The target is photosystem reaction center subunit H from Sphingomonas oleivorans, possibly a single domain of it. Its site combines short strands with loops and presents both charged and hydrophobic side chains. The binder is a nanobody, numbered sequentially along its chain.

Target sequence: MPTDAPSAPPPSAPSHATKPTSRLVASDRVEGAAVYARDGHKLGTVRSFIIDRISGQIVFVVMSVGGFLGLGQKYHPLPWDMLAYDEFKDGYVINFDLDMLHGSPSYRPDDAPEFDEAYGQRIATYYMPSRKADY

Starting nanobody: QVQLQESGGGLVQPGGSLRLSCAASGSISNIYRMGWYRQTPGNQRELVATIFSNGYTDYADSLKGRFTISRENAENTVYLQMNSLKPEDTAIYYCKYVEFIRGGGLEDYWGQGTQVTVSS

Structure prediction before any mutation:
């Protein structure tokens, strides 16, 4: 029995209702989701979103990387459009080299920066070679 | 546009073997993973096996040891070796390729399917 069904009796196929096979996904399906490298190995998890409060768009996703048994954990903001949902893994895959992730702006959980325009620009500029052509 | 074609299906006796192959017409430049699924009447397609770009593989638990997925990198051909076949393996087998697309996301390509029938 691979499921931890909620106490309320939902329909038997919750994976179909919440999977990002459409244009929409519930945020609680993304937060805590695993993030994988191109080769299928797990890299970390989604921690949170950075949302442009005027447009309502998700600009960055903060992923937790490393952190073996709570040690060495780093948070890495990365552009949302670089994550692709993989139904097989029930998680997200990144389409860029692991070296790029390791070199990216990051921070410890207890030393978060201000998420101002300058910081956002630094992240966006770092990932520009791997981003969509328009940004 | 990429089109996928399975081959190697057919009728086989219990205990026999078949090797399925899947060929793509056209180029797929950024494959994330390839795989095999199967479907019986009245049921949803179920995963059989997946192979990733680095050769890492994953199988449905009930099929480990009997089925082997492999790939040929030069032509992006994927194979499914099926051994010790049982009547319950009778199904239509579909190959699937998954590609990273420009602008983010994944796109699935499905083959037309090939019938495998295990019967005496």
């Amino acid at each position: 029995m691979p499921t931890d069904a909620p106490s309320a009796p939902p329909p038997s196929a919750p994976s179909h209702a919440t999977k990002p096979t459409s244009r929409l996904v519930a945020s609680d399906r993304v937060e805590g989701a695993a993030v994988y490298a191109r080769d299928g190995h797990k890299l970390g998890t989604v921690r949170s979103f950075i949302i442009d409060r005027i447009s309502g768009q998700i600009v960055f996703v903060v992923m937790s990387v490393g952190g073996f048994l709570g040690l060495g954990q780093k948070y890495h903001p990365l552009p949302w459009d670089m994550l692709a949902y993989d139904e097989f893994k029930d998680g997200y895959v990144i389409n860029f080299d692991l070296d790029m992730l390791h070199g990216s702006p990051s921070y410890r959980p207890d030393d978060a920066p201000e998420f101002d325009e300058a910081y956002g620009q630094r992240i966006a500029t770092y990932y520009m070679p791997s981003r969509k052509a328009d940004y | 546009q990429v089109q996928l074609q399975e081959s190697g299906g057919g009728l086989v006796q219990p205990g026999g073997s078949l090797r399925l192959s899947c060929a793509a017409s056209g180029s797929i430049s950024n494959i994330y993973r390839m795989g095999w699924y199967r479907q019986t009447p009245g049921n949803q397609r179920e995963l059989v096996a997946t192979i990733f770009s680095n050769g890492y593989t994953d199988y449905a638990d009930s099929l480990k040891g009997r089925f082997t997925i492999s790939r040929e990198n030069a032509e992006n051909t994927v194979y499914l070796q099926m051994n010790s076949l049982k009547p319950e393996d009778t199904a239509i087998y579909y190959c699937k390729y998954v590609e990273f697309i420009r602008g983010g996301g994944l796109e699935d390509y499905w083959g037309q399917g090939t019938q495998v029938t295990v019967s005496s």

All structures and outcomes here are computed, with each mutation's effect inferred from a predicted complex and never measured. Each round alters the parent, meaning the best design so far, and is compared with it.

Problem: Do threonine in place of Ser53 and tryptophan in place of Asn54, both in CDR2, weaken predicted binding?

Solution: Yes, severely. In the parent, Ser53 grazes target Arg38 and Asn54 rests on target Asp39. The variant has no reliable pose. Tryptophan may crowd this loop, but the two mutations cannot be separated.

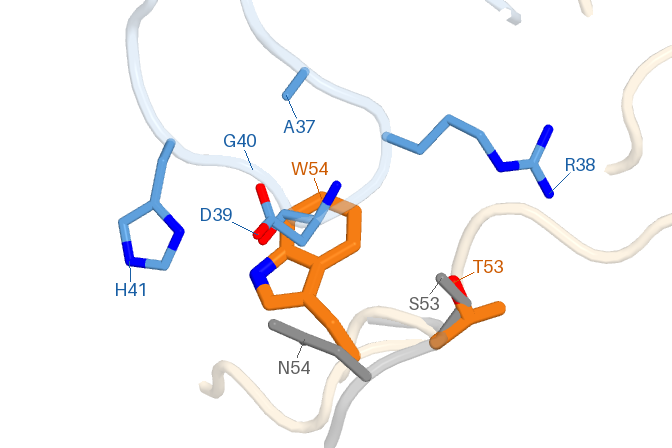
Thr53 and Trp54 laid onto the parent's pose by target Arg38 and Asp39, with old side chains gray, new ones orange and target residues blue. Here and below, any dashes link polar atoms that lie close in one sampled model; the discussion ignores those that don't recur across predictions.

Problem: Is the nanobody predicted to bind better with glutamate in place of Ile31, in CDR1?

Solution: No, far worse. Ile31 only brushes target Arg38, and although glutamate might pair with arginine, no convincing complex forms. So slight a contact does not explain the loss.

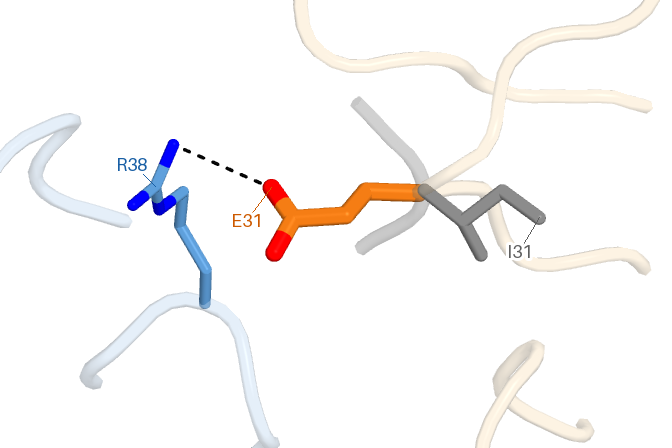
Glutamate in place of Ile31, with target Arg38.

Problem: Could leucine in place of Phe100, in CDR3, cost the binder some of its modelled grip?

Solution: Yes, the grip loosens greatly. Phe100 lies against target Arg38, Val93 and Asn95, whereas the leucine variant cannot be placed with confidence. Leucine is also hydrophobic, so the ring's size and flat face probably matter.

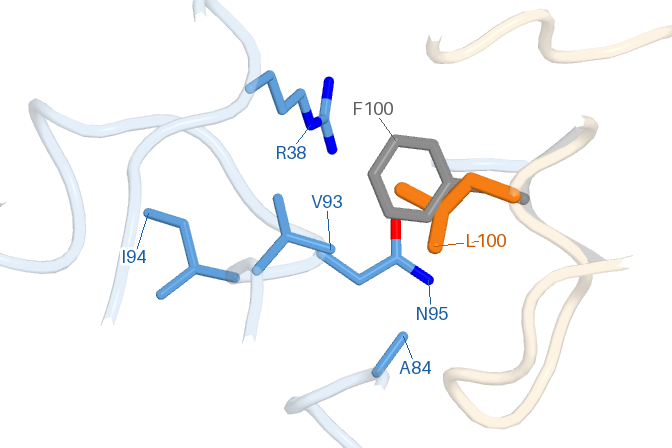
Leucine in place of Phe100, with target Arg38, Val93 and Asn95.

Problem: Do glutamate in place of Tyr32, in CDR1, and leucine in place of Gly105, in CDR3, weaken or strengthen predicted binding?

Solution: They weaken it sharply, leaving no trustworthy pose. Tyr32 packs against target Arg38, Asp86 and Val93 and hydrogen-bonds to Asp86, while Gly105 skims target Ala84. Swapping the ring for an acid beside an acid is a plausible cause, though leucine may contribute.

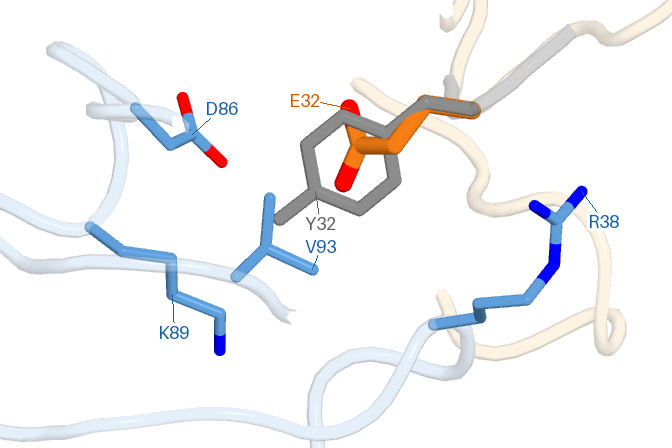
Glu32 laid onto the parent's pose, with target Arg38, Asp86 and Val93.

Problem: Judge the variant with glutamate in place of Phe52, in CDR2: does predicted binding drop?

Solution: No, it climbs, and this becomes the parent. Phe52 lay against target Asp39, Gly40, Phe88 and Lys89. Glu52 instead forms a salt bridge with Lys89, and in the shifted pose binder Asn54 hydrogen-bonds to the Asp39 backbone. These gains apparently outweigh some lost packing and the like charge of nearby target Asp86.

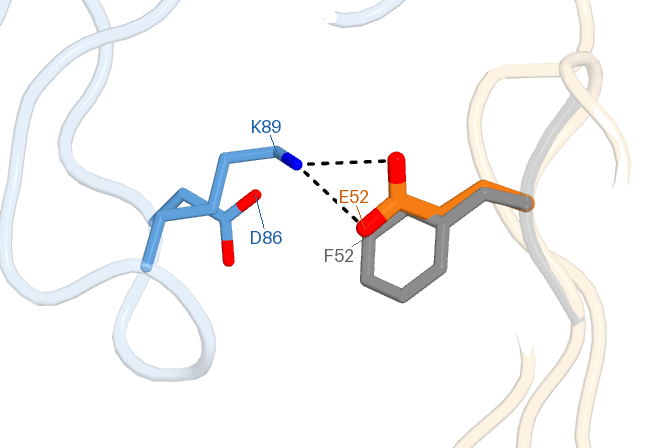
Glu52 with target Asp86 and Lys89, the old binder laid onto the new pose.

Problem: Does asparagine in place of Asp58, in CDR2, weaken predicted binding?

Solution: No, binding looks unaffected, and the parent stays. Asn58 sits more fully on target Phe88, and a shift lets binder Tyr32 hydrogen-bond to target Lys89, without net benefit. The charge at 58 seems dispensable.

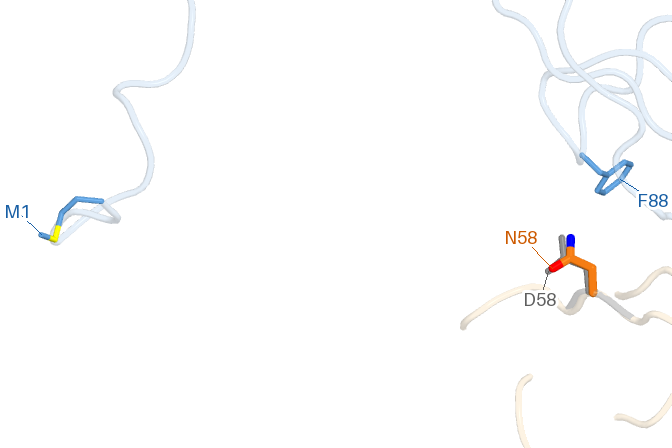
Asparagine in place of Asp58, with target Phe88.

Problem: Is binding predicted to be better with tryptophan in place of Ile31, tyrosine in place of Ser53 and serine in place of Asn54?

Solution: Yes, better, and all three carry forward. Tyr53 covers target Arg38 and Asp39, where serine merely brushed Arg38. The pose moves, and the backbones of binder Trp31 and Ser29 hydrogen-bond to Arg38. Ser54 still touches Asp39 but lacks asparagine's hydrogen bond. Enclosing Arg38 may be the benefit, though no single mutation can be credited.

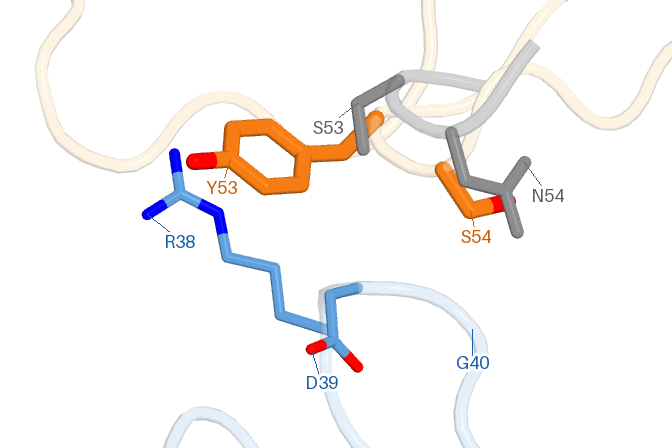
Tyr53 and Ser54, with target Arg38, Asp39 and Gly40.

Problem: Could serine in place of Asn30, alanine in place of Tyr53 and alanine in place of Asp58 loosen the modelled grip?

Solution: Yes, drastically, and no dependable pose remains. Asn30 lightly touches target Arg38 and Asn95, Tyr53 covers Arg38 and Asp39, and Asp58 meets Phe88. Shrinking all three probably removes too much contact surface.

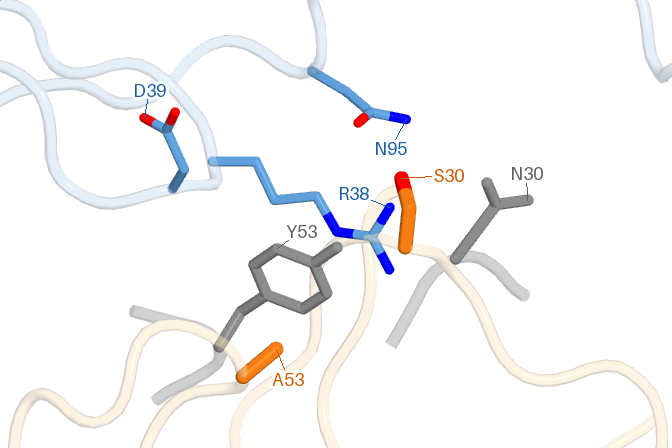
Ser30 and Ala53 laid onto the parent's pose, with target Arg38, Asp39 and Asn95.

Problem: Do arginine in place of Asn30, tyrosine in place of Glu52 and alanine in place of Tyr53 weaken or strengthen predicted binding?

Solution: They weaken it greatly. Tyr52 rests on target Asp39 and Gly40 without the Lys89 salt bridge, and Ala53 loses steady contact. The binder shifts, Arg30 reaches target Tyr135, and both CDR1 backbone bonds to target Arg38 vanish. The new packing seemingly cannot replace these losses.

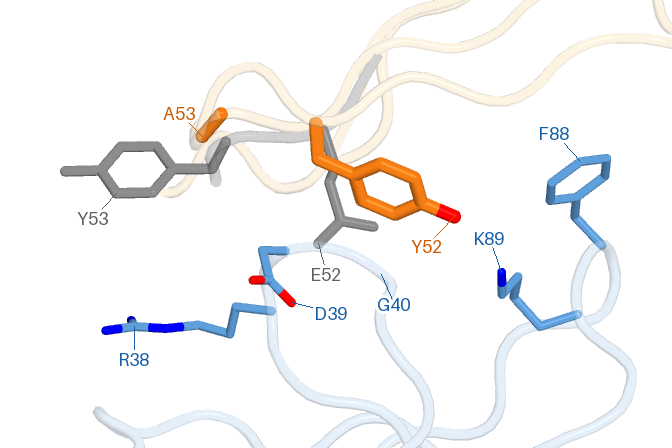
Tyr52 and Ala53 with target Arg38, Asp39, Gly40 and Lys89, the old binder laid onto the new pose.

Problem: Judge the variant with asparagine in place of both Tyr32 and Arg33: does predicted binding drop?

Solution: Yes, steeply, with no credible pose. Both CDR1 residues hold target Asp86, Tyr32 by a hydrogen bond and Arg33 by a salt bridge, and Arg33 also lies against target Phe88. Short, neutral asparagines probably cannot do these jobs.

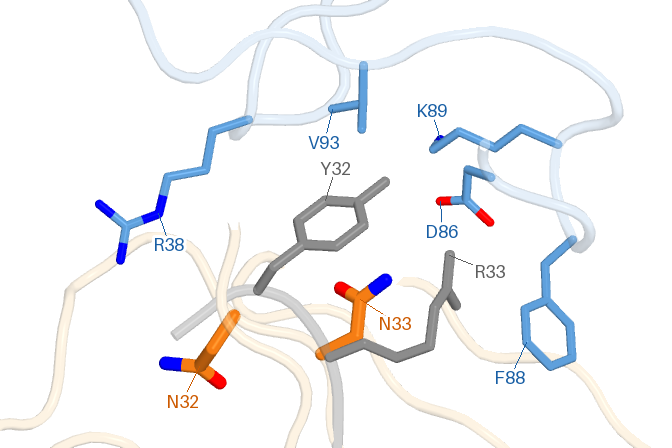
Asn32 and Asn33 laid onto the parent's pose, with target Asp86 and Phe88.

Problem: Do glutamate in place of Ser29, in CDR1, and threonine in place of Tyr56, in CDR2, weaken predicted binding?

Solution: No, they strengthen it, and both join the parent. Position 29 keeps its backbone hydrogen bond to target Arg38, and 56 has no steady contact before or after. The contacts leave this gain unexplained.

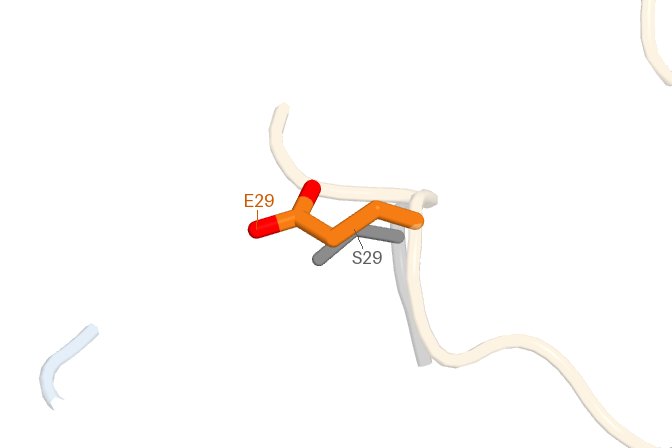
Glutamate in place of Ser29, with no target residue close enough to draw.

Problem: Is the nanobody predicted to bind better with lysine in place of Ile101 and glutamate in place of Asp108?

Solution: No, about the same, so neither is kept. These CDR3 positions make no lasting target contact in either design, which may explain their tolerance.

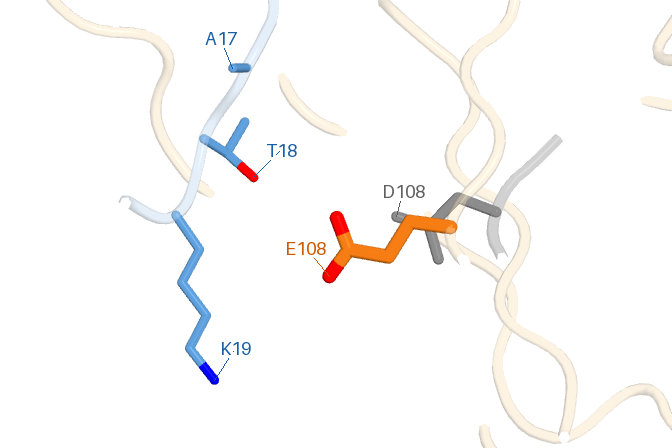
Glutamate in place of Asp108, with target Ala17, Thr18 and Lys19.

Problem: Could arginine in place of Tyr53 and methionine in place of Ser54 cost some of the modelled grip?

Solution: Yes, much of it. Met54 still meets target Asp39, but Arg53 puts a positive charge beside target Arg38, where tyrosine had packed. In the altered pose, Arg38 loses its contacts with binder Glu29, Trp31 and Tyr32. Repulsion is a likely contributor, although methionine is not tested alone.

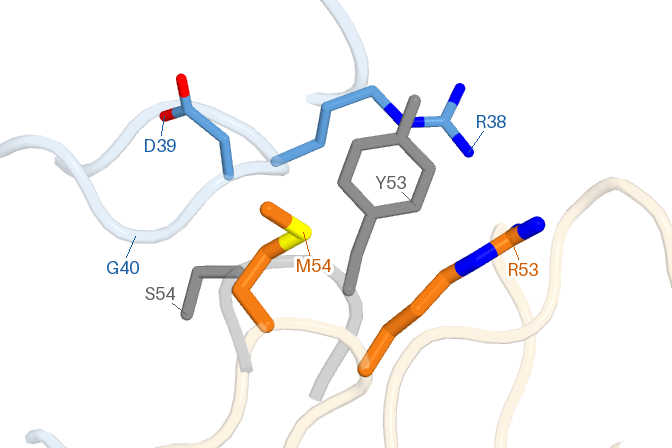
Arg53 and Met54, with target Arg38, Asp39 and Gly40.

Problem: Do valine in place of Tyr32 and tyrosine in place of Gly104, in CDR3, weaken or strengthen predicted binding?

Solution: They weaken it. Val32 only grazes target Asp86, giving up tyrosine's packing and hydrogen bond. Tyr104 has no steady contact, where glycine brushed target Asp81 and Met82. Binder Phe100 moves from target Arg38 toward Met82 and Ala84, and binder Arg102 reaches Asp81, apparently without making up the loss.

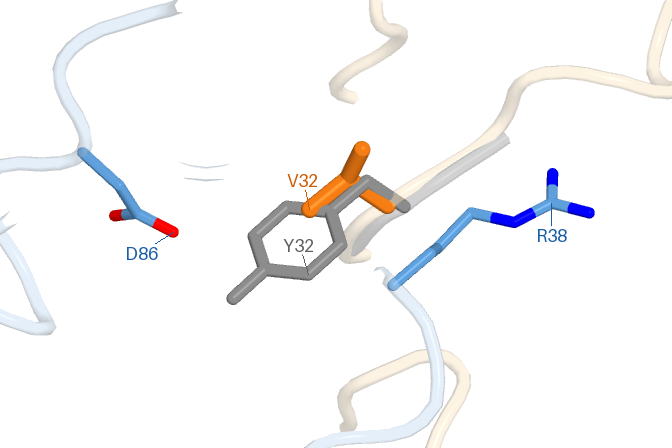
Val32 with target Arg38 and Asp86, the old binder laid onto the new pose.

Problem: Judge the variant with lysine in place of Arg33: does predicted binding drop?

Solution: Yes, it drops. Lysine keeps the salt bridge to target Asp86 but not the packing on Phe88. As the pose shifts, binder Thr50 also leaves Phe88, and Tyr32 leaves target Arg38. Arginine's flat guanidinium group seems to offer more than charge.

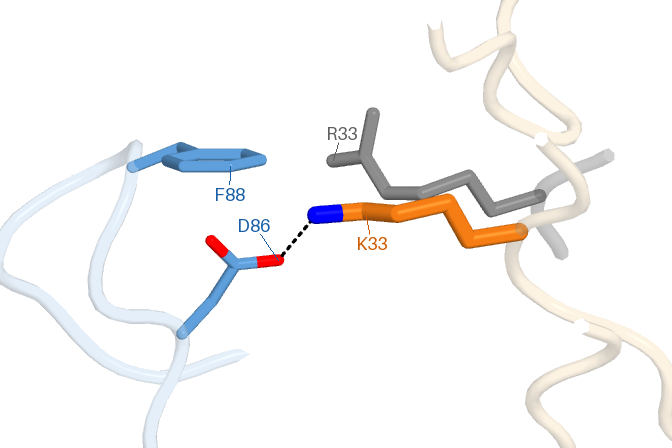
Lysine in place of Arg33, with target Asp86 and Phe88.

Problem: Do valine in place of Ile101 and leucine in place of Gly104 weaken predicted binding?

Solution: No, they strengthen it, making a new parent. Neither new residue holds the target, but the pose changes. Binder Arg102 gains a salt bridge to target Asp81 and Phe100 reaches target Ala84, while Trp31 loses its bond to target Arg38 and Tyr53 leaves target Asp39. The benefit is probably indirect, perhaps through the shape of CDR3.

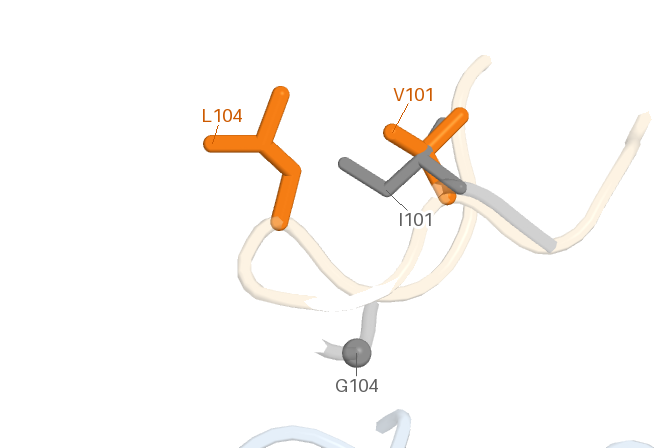
Val101 and Leu104, the old binder laid onto the new pose, with no target residue close enough to draw.

Problem: Is binding predicted to be better with aspartate in place of Glu29, tyrosine in place of Arg33 and isoleucine in place of Arg102?

Solution: No, far worse. Tyr33 loses target Asp86 and Phe88. Ile102 still touches target Asp81 and Met128, but lacks arginine's salt bridge and its hydrogen bond to the target Tyr127 backbone. Asp29 gains a backbone bond to target Arg38, probably too little to offset two lost salt bridges.

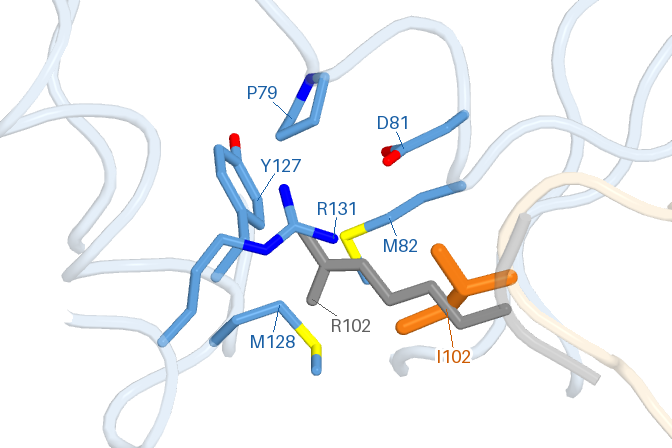
Isoleucine in place of Arg102, with target Asp81, Met82, Tyr127 and Met128.

Problem: Could asparagine in place of Tyr32, on its own, loosen the modelled grip?

Solution: Yes, greatly. Asn32 keeps none of tyrosine's contacts with target Arg38, Asp86 and Val93. Binder Trp31 moves onto Arg38 and Val93, but Asn30, Phe100 and Leu106 each lose a contact. This lone mutation suggests that tyrosine's ring and reach anchor the interface.

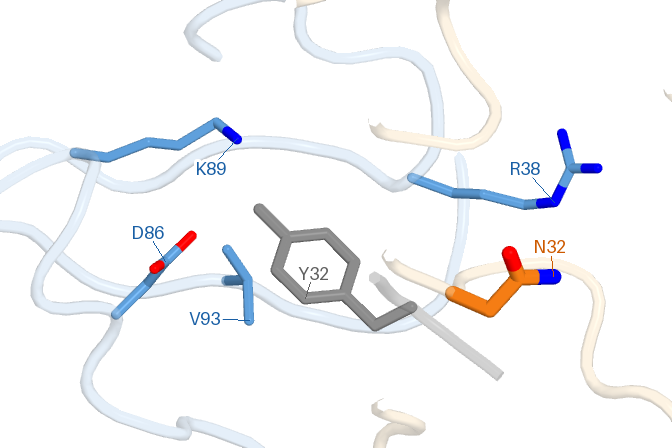
Asparagine in place of Tyr32, with target Arg38, Asp86 and Val93.

The best design comes from the round pairing Val101 with Leu104, and also carries Glu29, Trp31, Glu52, Tyr53, Ser54 and Thr56. It has a confidently modelled interface and is predicted to bind far better than the starting nanobody.

Its sequence: QVQLQESGGGLVQPGGSLRLSCAASGSIENWYRMGWYRQTPGNQRELVATIEYSGTTDYADSLKGRFTISRENAENTVYLQMNSLKPEDTAIYYCKYVEFVRGLGLEDYWGQGTQVTVSS

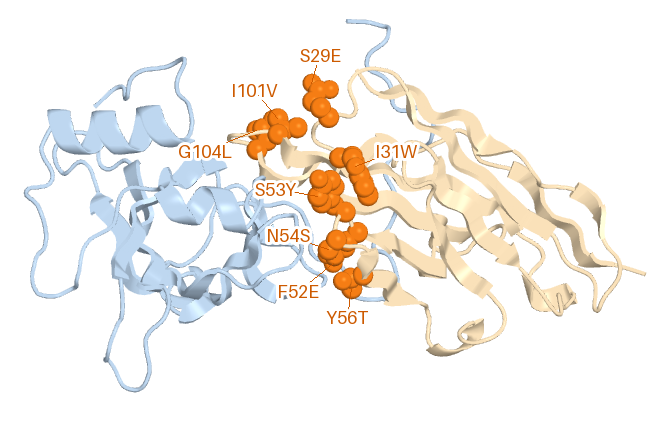
The final complex, with the target pale blue, the binder pale orange and side chains that differ from the start as orange spheres.

For this target, the predictions favor aromatic rings around Arg38 and Val93, supplied by binder Tyr32 and Phe100, with Tyr53 adding cover on Arg38. They also favor matched charges: binder Arg33 for target Asp86, Glu52 for Lys89 and Arg102 for Asp81. Tyr32 and Arg33 each do double duty, combining a polar bond to Asp86 with packing. Around this core, binder Thr50 and Asp58 meet target Phe88, and Leu106 rests on target Ala84, Asp86 and Val93.

The predictions disfavor smaller side chains at binder positions 32 and 100, glutamate at 31 and even lysine at 33. On the less certain evidence of combined mutations, they also disfavor alanine or arginine at 53, bulky residues at 54 and losing the arginine at 102. Positions with little direct contact, such as 56, 101 and 104, appear to leave room for variation.